Engineer: The target is a probable [Fe-S]-dependent transcriptional repressor from Klebsiella pneumoniae subsp. pneumoniae.

Target sequence: MASLMEVRDMLALQGRMEAKQLSARLQTPQPLIDAMLERMEAMGKVVRISETSEGCLSGSCKSCPEGKAACRQEWWALR

Starting nanobody, numbered sequentially along the chain: EVQLVESGGGLVQPGGSLRLSCAASGFKDNDPLEYWVRQAPGKGLEWVATIGGSTGRPYYVDSVKGRFTISRDNAKKSLYLQMNSLRAEDTAVYYCARDELTFDSSNDGLTAEDYRGQGTLVTVSS

Here is the predicted structure of the unmutated complex.
Amino acid sequence: MASLMEVRDMLALQGRMEAKQLSARLQTPQPLIDAMLERMEAMGKVVRISETSEGCLSGSCKSCPEGKAACRQEWWALR
Amino acid sequence: EVQLVESGGGLVQPGGSLRLSCAASGFKDNDPLEYWVRQAPGKGLEWVATIGGSTGRPYYVDSVKGRFTISRDNAKKSLYLQMNSLRAEDTAVYYCARDELTFDSSNDGLTAEDYRGQGTLVTVSS
């Protein structure tokens, strides 16, 4: 189970990471990782980075089985 | 000085209920991340539940969802865990915990210290 400082240190080392990756690397349940990231975001210490592939938006998302959710990727990084 | 003091533990039959309390004093952070962890005999620490600081959003480990409710009273500086439908596998020492965030110029302007109380024993047995 990770602490807030361990999450911060992992982001410093890796640059940016998805919450799922943080959960796996820190061996910590993702709901707890989500709570930690929200806390750090509220303090202005991390940012949420949303990326959507341009190919998905320009047509490929309509052919994706579950659509836009599968095309969106959220990253977290130190501010 | 900072303190976390748990109370409310005890012996209860399977299917019973207990409410744990945690009184916090001396902390400066207004919107802490607060949580309960437990340690069963001979086992490591297991995260149980967390309540988000500014949002108040609760999070639970899957094994307690629907049975436990975490809550917080900011005016009383108290954290609670309502435990219903208790099972033998819930037997553990329960600790309340929080991260205290501070700004520290030597550590990139952010430090978190982990605080944990002495624990309160919950025994679920016939």

Analyst: Every structure here, like every gain, loss or tie, is computed rather than measured.

Engineer: In the binder's CDR3, Leu101 touches target Leu4, Arg39 and Met43, Phe103 touches target Met43 and Lys45, and Asp108 has no stable partner. With Leu101→Met, Phe103→Tyr and Asp108→Asn, would binding suffer?

Analyst: No, it is predicted to hold steady, so the starting design remains the current lead. Methionine keeps leucine's partners, while tyrosine only grazes target Lys45 and asparagine target Arg8.

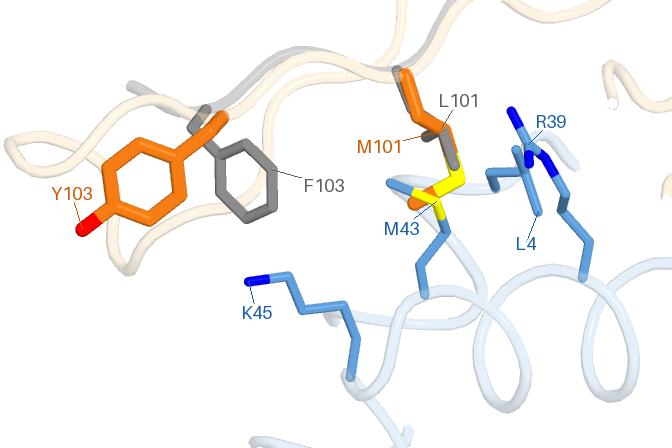
Leu101→Met and Phe103→Tyr, old side chains gray and new orange, with target Leu4, Arg39, Met43 and Lys45 in blue. Each close-up shows one of several predicted models, with close polar atoms joined by dashes; the discussion ignores those that don't recur across predictions.

Engineer: Pro32 in CDR1 brushes target Arg39. Does the nanobody bind better with Pro32→Tyr?

Analyst: No, it is predicted to bind worse. Tyrosine gains nothing, and binder Leu33 loses target Ala35 and Met36. Proline may help shape this loop.

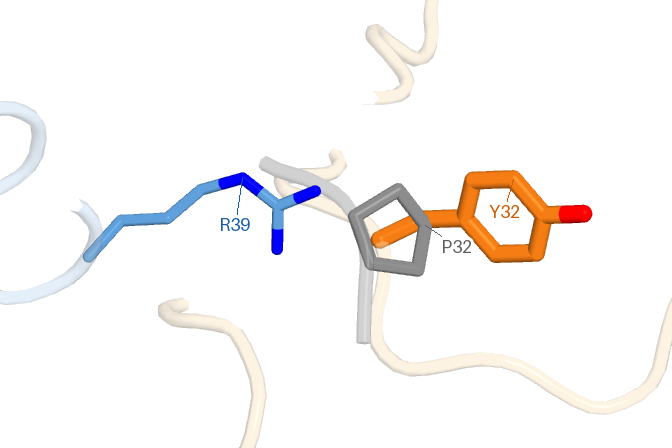
Pro32→Tyr beside target Arg39.

Engineer: Leu110 in CDR3 rests against target Lys45. Does Leu110→Trp do anything to binding?

Analyst: Yes, it greatly strengthens predicted binding, and this becomes the current lead. Tryptophan lies against target Arg8, Met40, Met43 and Lys45, with a backbone hydrogen bond to Arg8. Its broad ring probably buries methionine surface that leucine cannot reach.

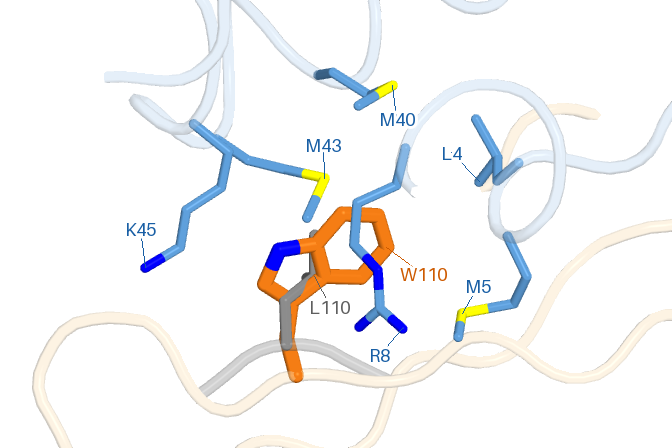
Leu110→Trp among target Arg8, Met40, Met43 and Lys45.

Engineer: Gly53 in CDR2 makes no lasting contact. Does Gly53→Pro favour binding or disfavour it?

Analyst: The prediction disfavours it. Proline meets target Arg39, but binder Leu33 loses that residue. The turn may need glycine's flexibility.

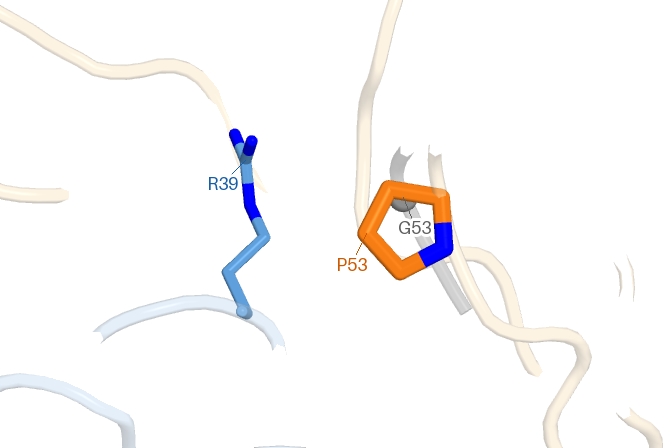
Gly53→Pro beside target Arg39.

Engineer: Asn107 in CDR3 also lacks a regular partner. Is the Asn107→Gly variant going to bind worse?

Analyst: No, it is expected to bind about equally, and the current lead stays. Glycine merely skims target Lys45, suggesting little depends on this side chain.

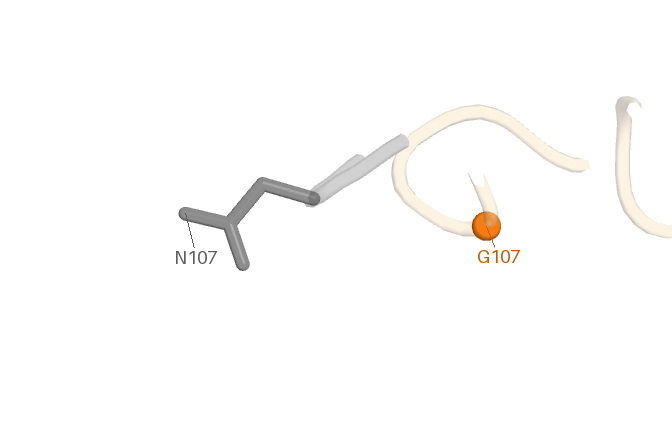
Asn107→Gly, with the old binder laid onto the new pose.

Engineer: Asp114 in CDR3 grazes target Ser3. Where does Asp114→Ile land relative to the current lead?

Analyst: On par in the prediction, so it is not kept. Isoleucine only brushes target Met1, as might be expected at the interface's edge.

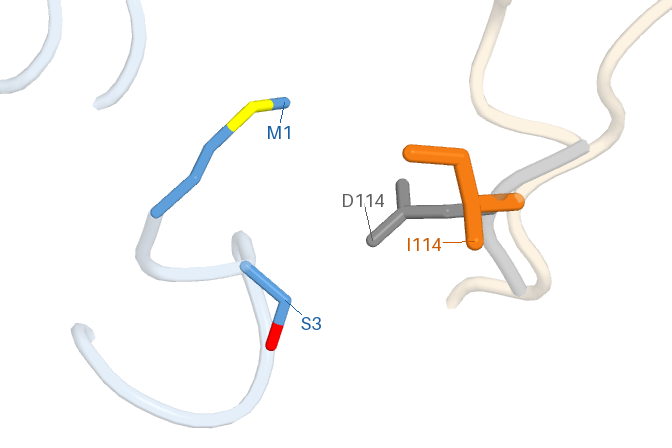
Asp114→Ile near target Met1 and Ser3.

Engineer: Binder Asp29 forms a salt bridge with target Arg39, Phe103 meets target Met43 and Lys45, and Ala112 meets target Leu4 and Met5. Would binding suffer with Asp29→Ser, Phe103→Tyr and Ala112→Ser?

Analyst: No, modelled binding holds, and the current lead stays. Ser112 keeps alanine's partners. The bridge and the ring's contacts disappear, so they seem dispensable here.

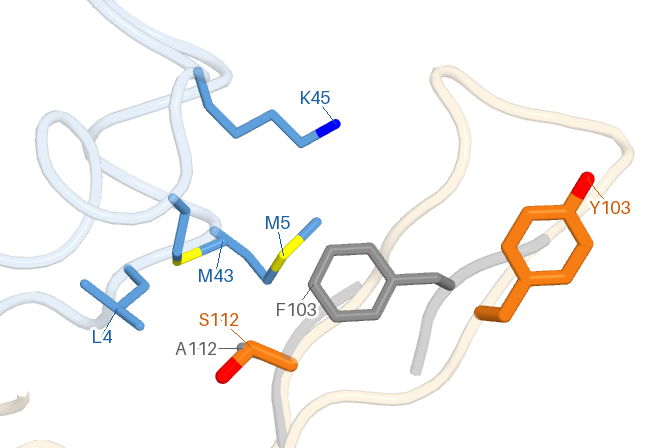
Ala112→Ser and Phe103→Tyr with target Leu4, Met5, Met43 and Lys45.

Engineer: Arg57 in CDR2 pairs with target Glu38. Is binding better with Arg57→Lys plus Asp29→Tyr and Phe103→Tyr, at the sites just described?

Analyst: No, it is computed to be worse. Lysine keeps the salt bridge, while neither tyrosine holds the target. The contacts don't single out a cause.

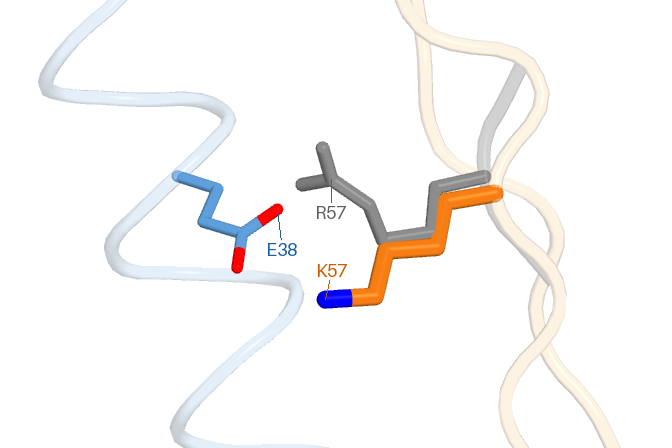
Arg57→Lys beside target Glu38.

Engineer: Does Arg57→Lys alone, at that bridge to target Glu38, do anything?

Analyst: Not really, it is predicted to be neutral and is not kept. The bridge survives, so either positive side chain seems adequate. The previous round's loss probably involves the tyrosines or the combination.

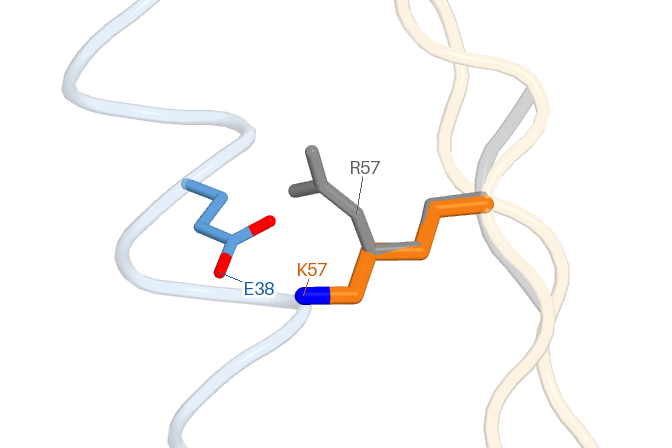
Arg57→Lys facing target Glu38.

Engineer: Binder Pro32 grazes target Arg39, while Thr55 hydrogen-bonds to target Glu38 alongside Arg57's bridge. Do Pro32→Tyr, Thr55→Ser and Arg57→Lys together favour binding or disfavour it?

Analyst: They strongly disfavour it in the prediction. Tyrosine gains a backbone hydrogen bond to Arg39, but serine releases Glu38 and lysine hardly reaches it. That loosening may compound the cost of replacing proline.

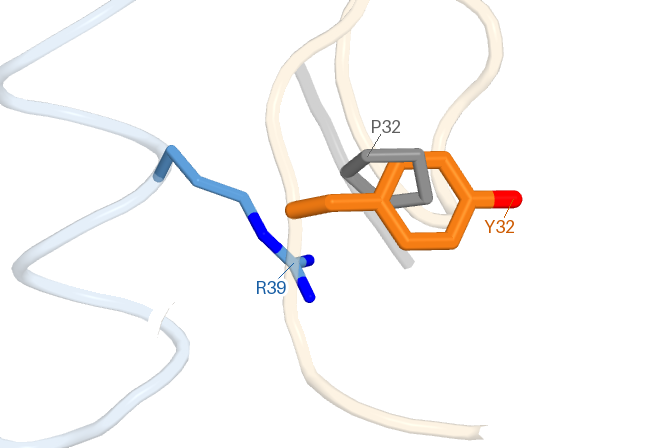
Pro32→Tyr near target Arg39.

Engineer: In CDR2, Gly52 skims target Glu38 and Ser54 skims target Ala42. Binder Leu101 touches target Arg39 and Met43. Will a variant with Gly52→Asp, Ser54→Asp and Leu101→Val bind worse?

Analyst: No, it is predicted to bind better and becomes the current lead. Both aspartates form salt bridges with Arg39, which binder Asp29 gives up, and valine keeps Met43. Charge pairing plausibly helps, though no mutation is isolated.

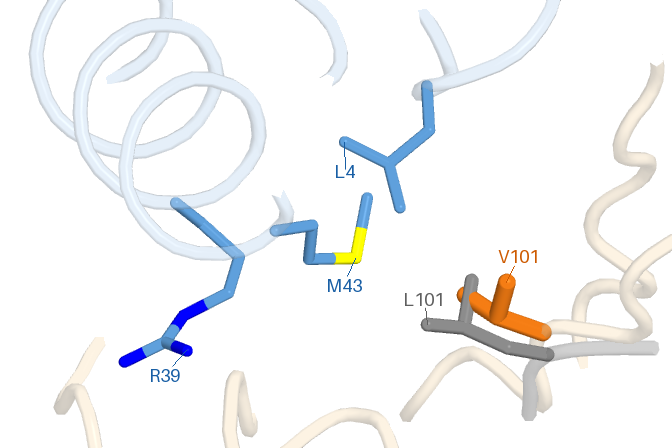
Leu101→Val with target Leu4, Arg39 and Met43.

Engineer: Tyr59 in CDR2 lies against target Asp34 and Ala35 and hydrogen-bonds to Glu38. Where does Tyr59→Lys land?

Analyst: Level with the current lead in the prediction, so it is not kept. Lysine retains those neighbours, adds target Pro31 and bridges to Glu38. Binder Asp54 loses its own bridge, perhaps offsetting the gain.

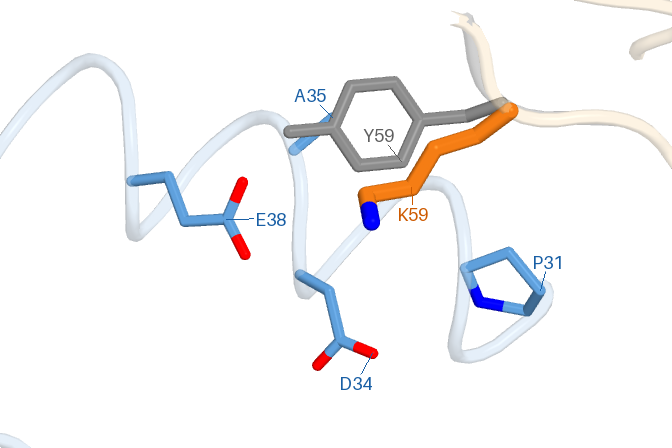
Tyr59→Lys with target Pro31, Asp34, Ala35 and Glu38.

Engineer: Binder Asp52 pairs with target Arg39, Asn107 brushes target Lys45, and Ala112 touches target Leu4 and Met5. Would binding suffer with Asp52→Leu, Asn107→Gly and Ala112→Ser?

Analyst: No, it is expected to hold, leaving the current lead in place. Leucine leans on target Glu38 and Arg39, glycine still brushes Lys45, and serine keeps Leu4. Both CDR2 bridges to Arg39 vanish, but binder Asp29's returns and may compensate.

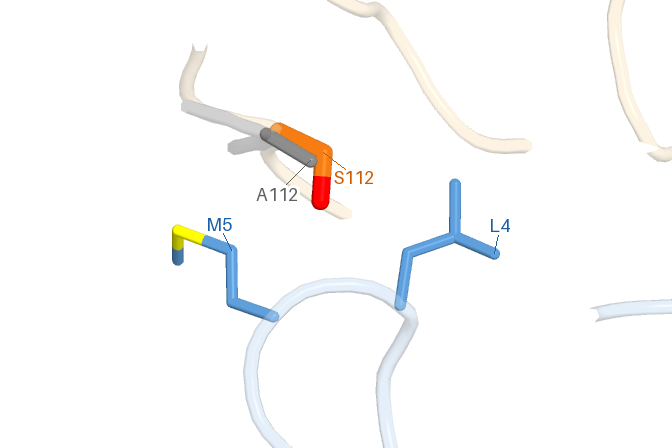
Ala112→Ser beside target Leu4 and Met5.

Engineer: Binder Trp110 nestles among target Leu4, Arg8, Met40, Met43 and Lys45, and Asp52 holds target Arg39. Is binding better with Asp52→Val and Trp110→Asp?

Analyst: No, the prediction is worse. Valine touches target Ala35, Glu38 and Arg39. Asp110 bridges to Arg8 and Lys45 but loses Leu4, Met40 and Met43. Charge probably cannot replace that nonpolar burial, though valine may contribute to the drop.

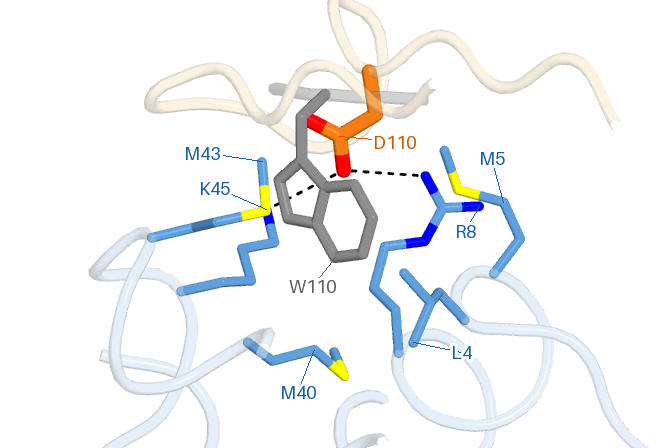
Trp110→Asp among target Arg8, Met40, Met43 and Lys45.

Engineer: Binder Asp52 bridges to target Arg39, while Asn107 and Asp114 graze target Lys45 and Ser3 respectively. Do Asp52→Trp, Asn107→Asp and Asp114→Tyr affect binding?

Analyst: Yes, they weaken modelled binding. Tryptophan covers target Glu38, Arg39 and Ala42, tyrosine reaches target Met1, and Asp107 has no partner. The CDR2 bridges to Arg39 go, but that loss is tolerated in an earlier round, so the cause is unclear.

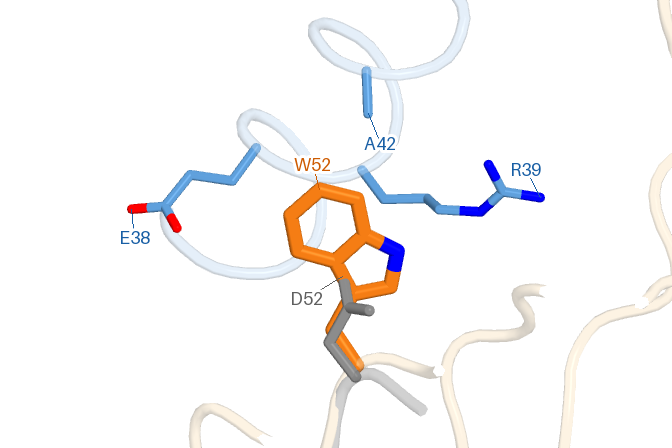
Asp52→Trp with target Glu38, Arg39 and Ala42.

Engineer: Back at the binder tryptophan between target Arg8, Met40, Met43 and Lys45, does Trp110→Gln alone favour binding or disfavour it?

Analyst: It heavily disfavours predicted binding. The pose shifts, leaving glutamine with just a faint touch on target Ser3. The ring appears to anchor the nanobody.

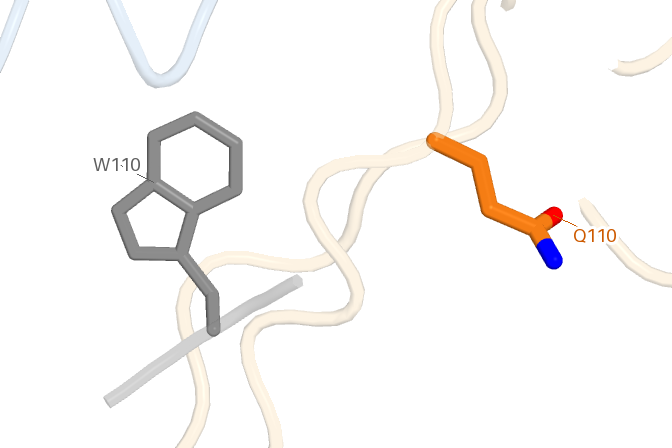
Trp110→Gln, with the old binder laid onto the new pose.

Engineer: Lys28 in CDR1 has no stable contact, and binder Asp114 skims target Ser3. Will a variant with Lys28→Thr and Asp114→Val bind worse?

Analyst: No, it is predicted to bind better and becomes the current lead. Neither new residue consistently touches the target, so the contacts don't explain the gain.

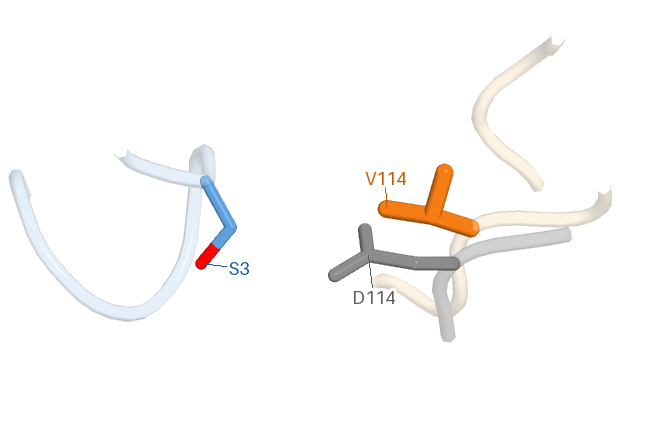
Asp114→Val near target Ser3.

Engineer: Which design is best overall?

Analyst: That one, carrying Lys28→Thr, Gly52→Asp, Ser54→Asp, Leu101→Val, Leu110→Trp and Asp114→Val. It is predicted to bind far better than the start, with a confidently modelled interface.

Final sequence: EVQLVESGGGLVQPGGSLRLSCAASGFTDNDPLEYWVRQAPGKGLEWVATIDGDTGRPYYVDSVKGRFTISRDNAKKSLYLQMNSLRAEDTAVYYCARDEVTFDSSNDGWTAEVYRGQGTLVTVSS

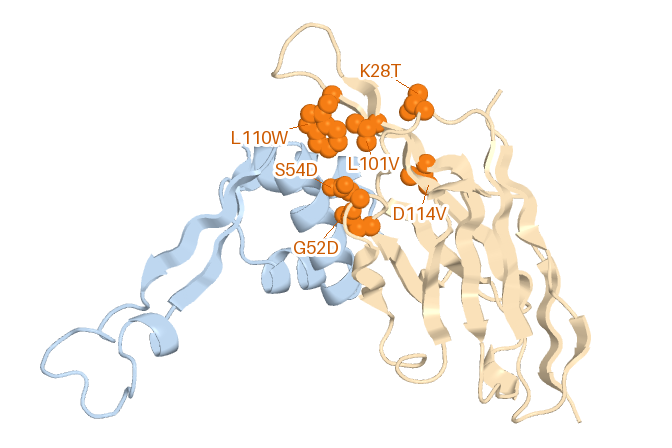
The final complex, target pale blue and binder pale orange, with mutated side chains as orange spheres.

Engineer: What does this target want from a binder?

Analyst: Above all, the predictions favour tryptophan at binder position 110, against target Leu4, Met5, Met40 and Met43 and flanked by Arg8 and Lys45. Binder Leu33, Tyr35, Val37 and Trp47 cover more nonpolar surface, including target Met1, Leu32 and Met36, although no round varies them.

They also favour matching the target helix's charges. For target Glu38, that means arginine or lysine at binder 57 and tyrosine or lysine at 59. For target Arg39, aspartates at binder 52 and 54 suit, though other arrangements are tolerated.

They argue against a smaller polar residue at binder 110, tyrosine in place of Pro32, and proline in place of Gly53.